The target is the sulfur carrier protein ThiS from Moorella.

Target sequence: MKVLLNGREEDVPTSVTIEQLLNSKKITPGAVIVVVNSEVVKRELWPDFVIKEQDQVEVIRIVGGG

Starting antibody Fv, numbered sequentially along each chain: VH: QVQLQESGGGLVQPRGSLKLSCAASGFTFSDYHMNWVRQAPGKGLEWVARILNEDSDYATYYADSVRDRFTISRDDSQSMLYLQMNNLKTEDTGIYYCVRFDEPFGAAYWGQGTTLTVSS VL: DIQLTQSPSSLAVSAGEKVTMNCKSSQNLLEKRYGKQLLAWYRQKPGQSPKLLIYWASDRASGVPDRFTGSGSGTDFTLTISSVQAEDLAVYYCKQDYDLTTFGGGTKLEIK

All structures and outcomes here are computed predictions, and none has been tested by experiment.

## Mutant 1

Heavy-chain Asp31Asn with light-chain Tyr34Trp/Leu38Phe is predicted to be strongly deleterious, so the starting design remains the current lead. In CDR-L1, Tyr34 lies against target Ile33, Ile60 and Ile62 and hydrogen-bonds to the Gly66 backbone. Tryptophan keeps Ile33 and Ile60 but loses the rest. Asn31 still touches target Thr28, and Phe38 still touches Gly66. The larger rings may fit poorly, although no swap is tested alone.

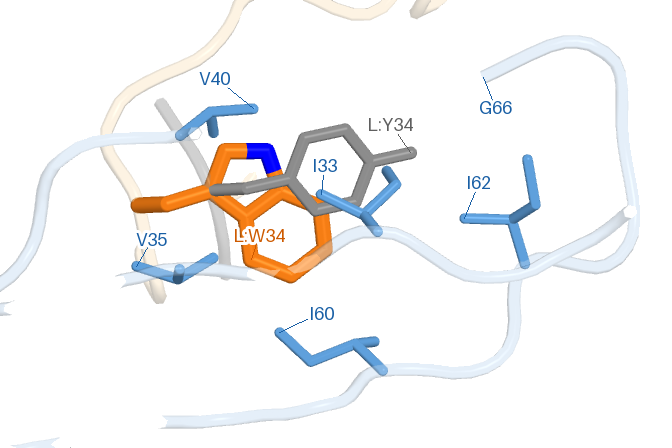
Light-chain Tyr34Trp near target Ile33, Ile60, Ile62 and Gly66, with the old side chain gray, the new one orange and the target's residues blue. Dashes in these pictures mark polar contacts in a single prediction; the discussion ignores those that don't recur across predictions.

## Mutant 2

Heavy-chain Asp31Ser is predicted to be neutral and is not kept. Serine rests against target Thr28 just as aspartate does, which suggests that this CDR-H1 contact needs no negative charge.

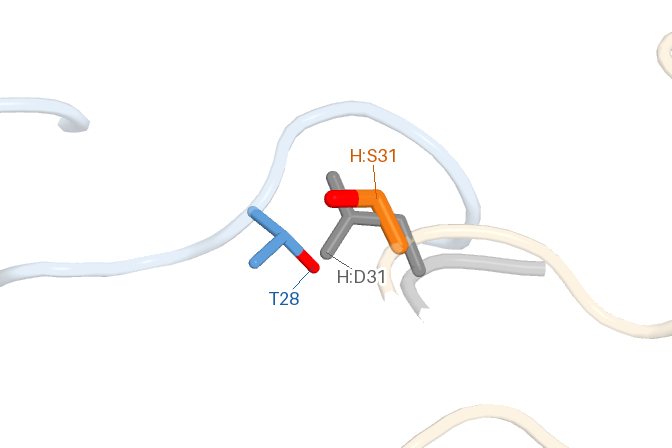
Heavy-chain Asp31Ser beside target Thr28.

## Mutant 3

With heavy-chain Phe105His, computed binding is essentially unchanged, and the current lead stands. This CDR-H3 ring sits against Arg43 and Trp46 in a target helix. Histidine preserves those contacts and adds a hydrogen bond to the backbone of target Val32. The new bond may only repay the cost of taking a polar ring out of water.

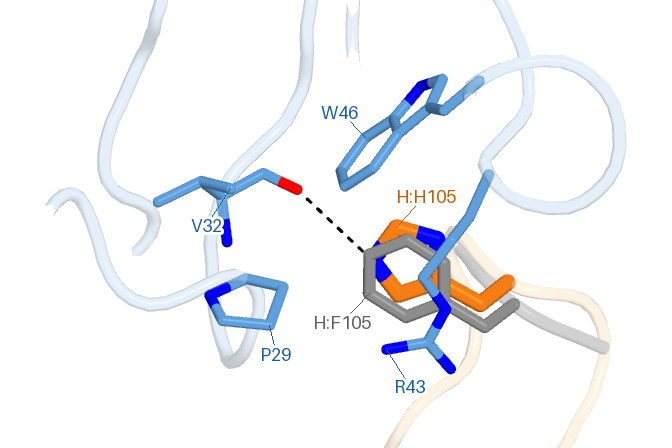
Heavy-chain Phe105His with target Val32, Arg43 and Trp46.

## Mutant 4

Heavy-chain Pro104Tyr leaves predicted affinity about the same and is set aside. The CDR-H3 proline touches target Ile33 and Ile62, along with Gly65 and Gly66 in the target's tail. Tyrosine retains all but Gly66, while light-chain Asp97 stops packing against Gly65. There seems to be room for a large ring, but bulk alone brings no advantage.

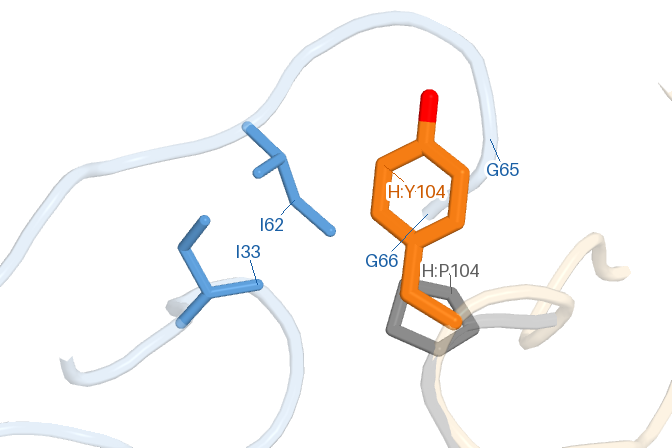
Heavy-chain Pro104Tyr among target Ile33, Ile62, Gly65 and Gly66.

## Mutant 5

Heavy-chain Ser56Asp is predicted to be beneficial, and this mutant becomes the current lead. The CDR-H2 serine makes no lasting contact with the target, whereas aspartate forms a salt bridge with target Arg61, already a partner of heavy-chain Asp55 in the starting design. The gain probably comes from placing a complementary charge at an unused position, where there is no existing contact to sacrifice.

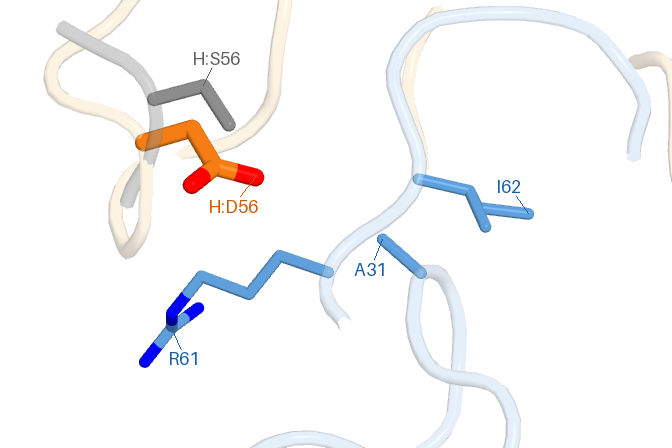
Heavy-chain Ser56Asp with target Ala31, Arg61 and Ile62.

## Mutant 6

The predicted effect of heavy-chain Glu103Asp is neutral, so the current lead keeps its glutamate. This CDR-H3 residue forms a backbone-to-backbone hydrogen bond with target Gly65, which the shorter aspartate only grazes. Heavy-chain Pro104 picks up contact with Gly65, while light-chain Tyr34 and Asp97 lose contact with target Val40 and Gly64, respectively. These small rearrangements appear to balance out.

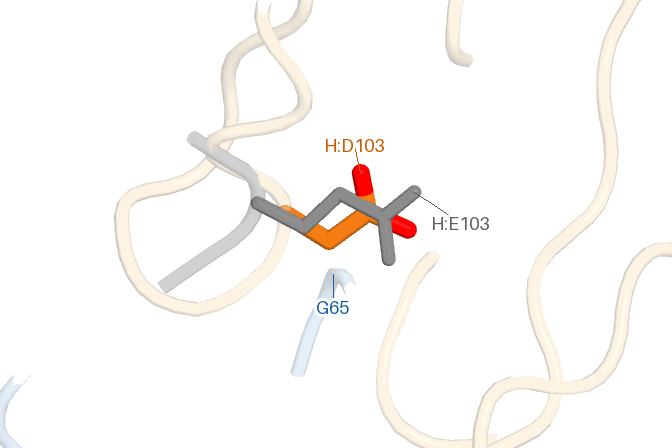
Heavy-chain Glu103Asp next to target Gly65.

## Mutant 7

Predicted affinity is far lower for heavy-chain Glu103Trp with light-chain Arg33Gln/Tyr55Lys, and the swaps are discarded. In the current lead, Glu103 bonds to the backbone of target Gly65, Arg33 leans on Ile60, and Tyr55 hydrogen-bonds to Lys42. The mutant has no reliably predicted binding position, so its contacts cannot be read. Tryptophan could crowd the tail, and the new lysine could repel target Lys42, but both explanations are conjecture.

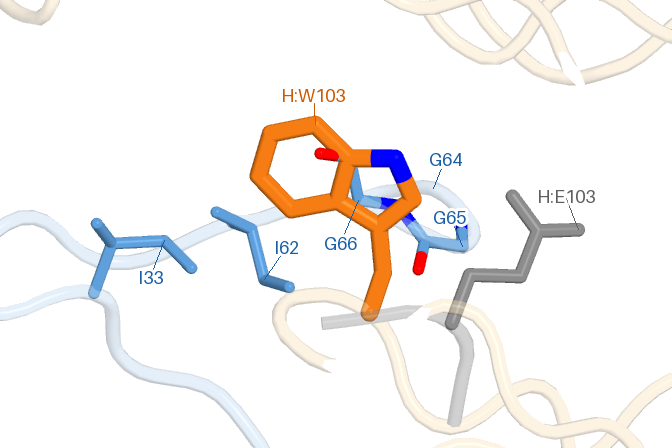
Heavy-chain Glu103Trp, laid onto the earlier design's pose, near target Ile62, Gly64, Gly65 and Gly66.

## Mutant 8

Heavy-chain Pro104His makes little difference to computed binding and is not adopted. In the current lead, proline touches target Ile33 and Gly66. Histidine also reaches Ile62 and Gly65 and hydrogen-bonds to the Gly65 backbone, in part through its own backbone. Unlike proline, it has an amide hydrogen to donate, but it also makes the loop less rigid, which may offset the added contacts.

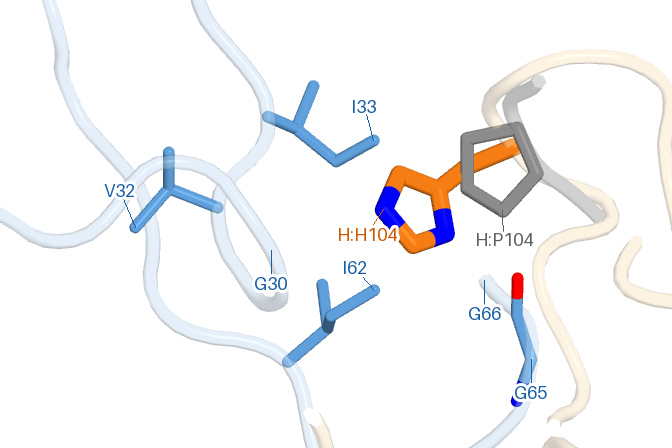
Heavy-chain Pro104His with target Ile33, Ile62, Gly65 and Gly66.

## Mutant 9

Computed binding goes up with heavy-chain Glu103Asp/Pro104His and light-chain Tyr98Ile, and all three join Asp56 in the current lead. Asp103 keeps the backbone bond to target Gly65 and packs against it. His104 touches Ile33, Ile62 and Gly65 and hydrogen-bonds to the Gly64 backbone. Target Gly66 gains contact with heavy-chain His33 and Phe101 and a backbone hydrogen bond with heavy-chain Asn35. In exchange, His33 leaves target Val63, heavy-chain Asp55 loses its salt bridge with Arg61, and light-chain Tyr34 leaves Ile62.

The tail may now be better seated. Each heavy-chain swap is neutral alone, and CDR-L3 position 98 makes no persistent target contact before or after. The benefit could therefore reflect cooperation between swaps, an indirect effect of Ile98, or both.

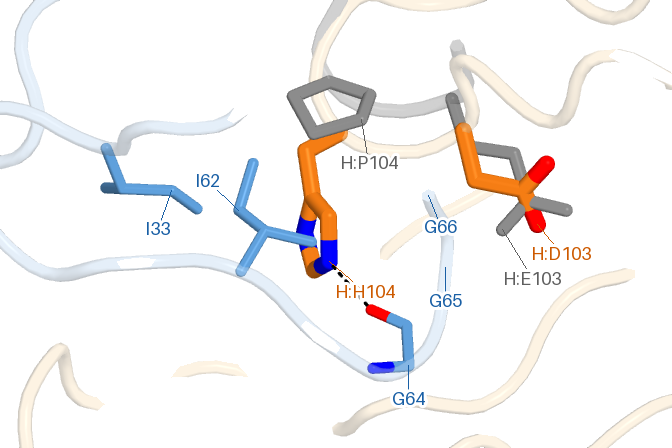
Heavy-chain Glu103Asp/Pro104His with target Ile33, Ile62, Gly64, Gly65 and Gly66.

## Mutant 10

Heavy-chain Asp102Ser with light-chain Tyr34Asp/Tyr55Leu lowers predicted affinity sharply, leaving the current lead in place. The modelled antibody docks differently. CDR-H3 position 102 trades its salt bridge with target Arg43 for contact with Gly66. Asp34 abandons the tyrosine's contacts with target Ile33, Val40 and Ile60, a greasy patch ill suited to a carboxylate. Leu55 cannot hydrogen-bond to Lys42 and merely brushes the tail. Any of these losses could contribute.

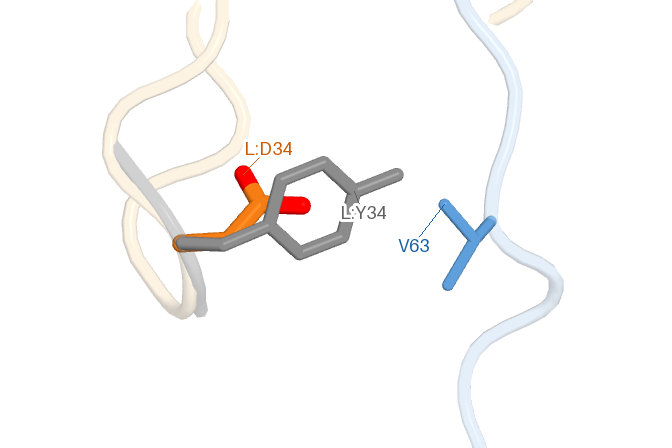
Light-chain Tyr34Asp, with the old binder laid onto the new pose, near target Val63.

## Mutant 11

Heavy-chain His104Pro/Phe105Tyr with light-chain Asp97Ser is predicted to be deleterious and is dropped. Proline retains only Ile33 of the histidine's target partners. Ser97 in CDR-L3 scarcely reaches Gly64 and Gly65, giving up the aspartate's hydrogen bond to the Gly65 backbone. Tyr105 keeps Arg43 but exchanges Trp46 and Ile62 for Lys42 and a bond to the Val32 backbone. Heavy-chain Asn35 and Arg50 also lose their bonds to the tail, so a looser hold on that segment is a plausible shared cause.

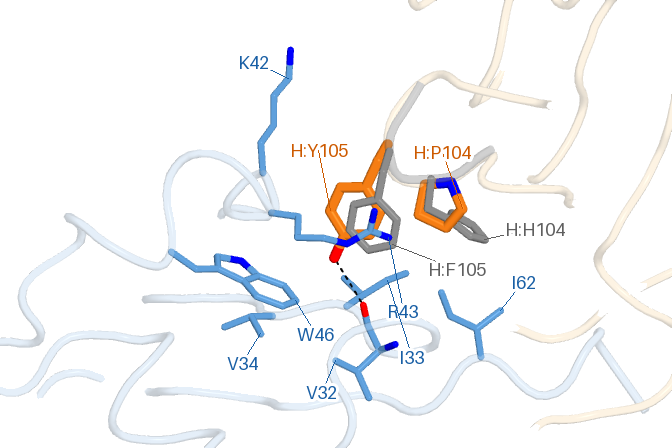
Heavy-chain His104Pro/Phe105Tyr with target Val32, Ile33, Lys42, Arg43, Trp46 and Ile62.

## Mutant 12

For heavy-chain Phe105Gly the prediction is neutral, and the current lead keeps phenylalanine. Removing the ring gives up target Trp46 and Ile62 and leaves only a glancing contact with Arg43. Heavy-chain His33, Asn35 and Phe101 let go of target Gly66, but His33 regains Val63 and His104 bonds to the Gly65 backbone. Either the ring contributes less than its contacts suggest, or the rearrangement compensates for it.

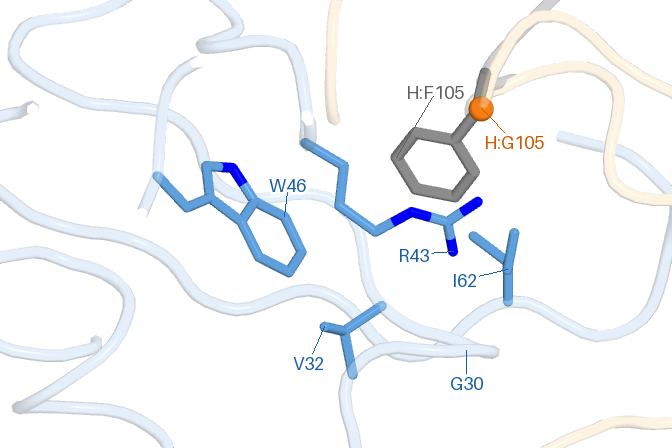
Heavy-chain Phe105Gly with target Arg43, Trp46 and Ile62.

## Mutant 13

Computed binding goes down steeply with heavy-chain Asn35Thr/Arg50Phe and light-chain Tyr55Glu, and none is retained. In the current lead, Asn35 hydrogen-bonds to the backbone of target Gly66, Arg50 in CDR-H2 packs against Val63 and bonds to its backbone, and Tyr55 bonds to Lys42. No dependable binding geometry emerges for the mutant. Phenylalanine cannot supply the arginine's hydrogen bond, but the damage cannot be assigned to one swap.

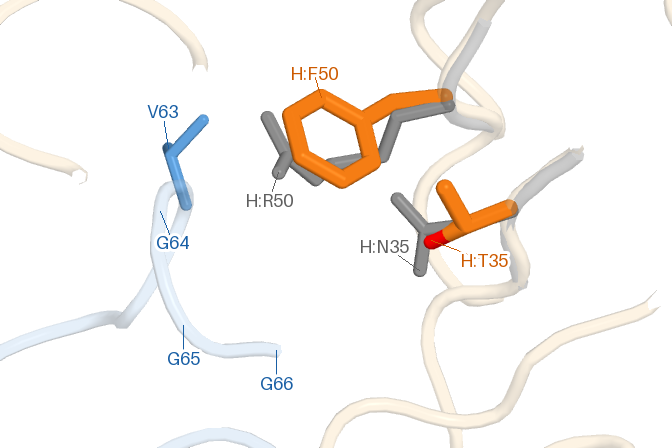
Heavy-chain Asn35Thr/Arg50Phe, laid onto the earlier design's pose, near target Val63, Gly64, Gly65 and Gly66.

## Mutant 14

Heavy-chain His33Arg gives a much lower predicted affinity and is rejected. The CDR-H1 histidine touches target Ala31 and Gly66 and hydrogen-bonds to the Ile62 backbone. Arginine keeps that bond and packs against Ile62, but loses Ala31 and Gly66. Heavy-chain Arg50 shifts from target Val63 to Gly64 and Gly65, and Asn35 loses its bond to Gly66. A long, charged side chain probably disturbs a site that suits a compact ring.

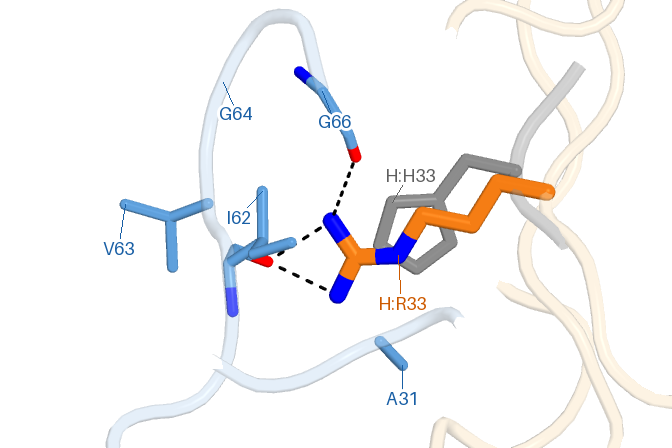
Heavy-chain His33Arg with target Ala31, Ile62, Val63 and Gly66.

## Mutant 15

Heavy-chain Asp102Gln is predicted to be strongly deleterious, so aspartate stays. The uncharged glutamine loses the salt bridge with target Arg43 and makes only faint contact with Gly65. Heavy-chain Tyr32 gains a hydrogen bond to Arg43, and heavy-chain Arg100 no longer sits close to that like charge, yet these changes do not make up the deficit. This single swap points to the salt bridge as an anchor, consistent with the loss seen when serine occupies this position in mutant 10.

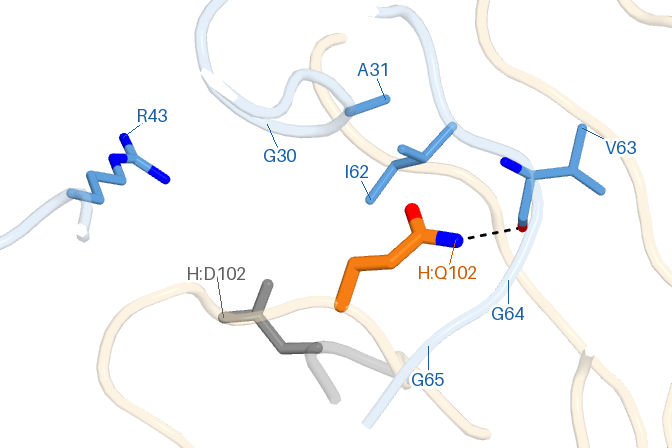
Heavy-chain Asp102Gln with target Arg43 and Gly65.

## Mutant 16

With heavy-chain Asp31Asn/Phe105Pro and light-chain Asp59Glu, computed binding falls a long way, and the current lead is unchanged. Asn31 still meets target Thr28. Pro105 loses Trp46 and Ile62 and hardly reaches Arg43. In CDR-L2, Glu59 loses the aspartate's salt bridge with target Lys42 despite having the same charge. Since glycine is tolerated at heavy-chain 105, the missing ring is an unlikely sole cause. Proline's backbone constraint or the broken salt bridge may matter more.

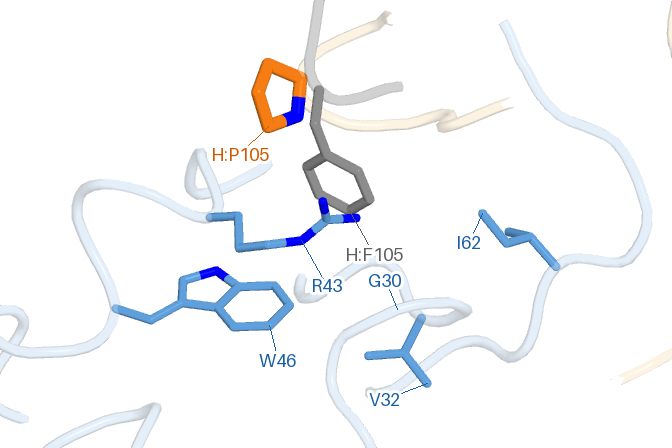
Heavy-chain Phe105Pro with target Arg43, Trp46 and Ile62.

## Mutant 17

Predicted affinity is lower with heavy-chain Asn35Asp, which is not carried forward. The asparagine's hydrogen bond to the backbone of target Gly66 disappears, heavy-chain His33 and Phe101 lose Gly66, and Arg50 stops packing against Val63. Mutant 12 sheds the same Gly66 contacts without penalty, so the new charge is a likelier culprit. Aspartate cannot donate the bond, and it may repel the carboxyl end of the target chain.

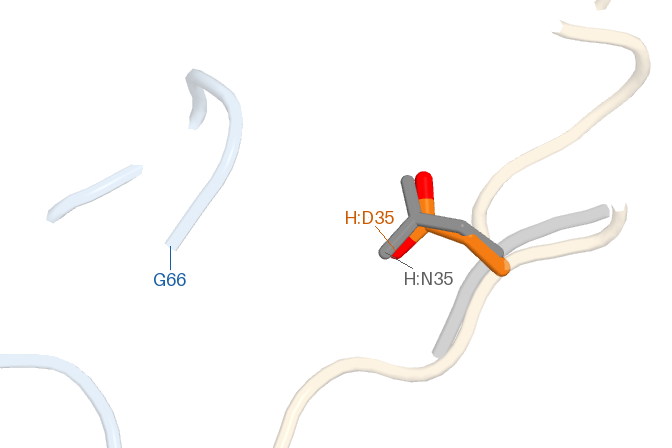
Heavy-chain Asn35Asp near target Gly66.

## The final design and what the target wants

The best design overall is mutant 9, carrying heavy-chain Ser56Asp/Glu103Asp/Pro104His and light-chain Tyr98Ile. Its predicted affinity is far higher than that of the starting design, and its interface is modelled with confidence.

Final sequence: VH: QVQLQESGGGLVQPRGSLKLSCAASGFTFSDYHMNWVRQAPGKGLEWVARILNEDDDYATYYADSVRDRFTISRDDSQSMLYLQMNNLKTEDTGIYYCVRFDDHFGAAYWGQGTTLTVSS VL: DIQLTQSPSSLAVSAGEKVTMNCKSSQNLLEKRYGKQLLAWYRQKPGQSPKLLIYWASDRASGVPDRFTGSGSGTDFTLTISSVQAEDLAVYYCKQDIDLTTFGGGTKLEIK

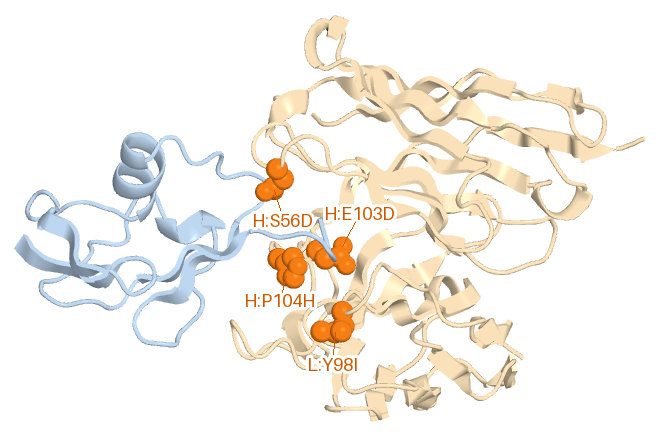
The whole final complex, with the target pale blue, the binder pale orange and the side chains that differ from the start as orange spheres.

The predictions favor acidic side chains facing the target's basic residues. The clearest cases are aspartate at heavy-chain 102 for Arg43 and at heavy-chain 56 for Arg61. Light-chain Asp59 and Tyr55 engage target Lys42, although they are only ever changed alongside other residues.

The target's tail, from Ile62 to Gly66, offers mostly backbone and appears to want well-placed hydrogen-bonding partners. Heavy-chain His33 and Asn35 have support from single swaps, while heavy-chain Arg50, Asp103 and His104 and light-chain Asp97 complete the modelled network. Asp103 and His104 are favored only in combination with light-chain Ile98. Target Ile33, Val40 and Ile60 form a hydrophobic patch that light-chain Tyr34 covers.

Heavy-chain 31 tolerates serine, 104 tolerates tyrosine, and 105 tolerates histidine or glycine, all without predicted gain. The predictions argue against removing the charge at heavy-chain 102, placing arginine at heavy-chain 33 or an acid at heavy-chain 35, and replacing several established contact residues at once.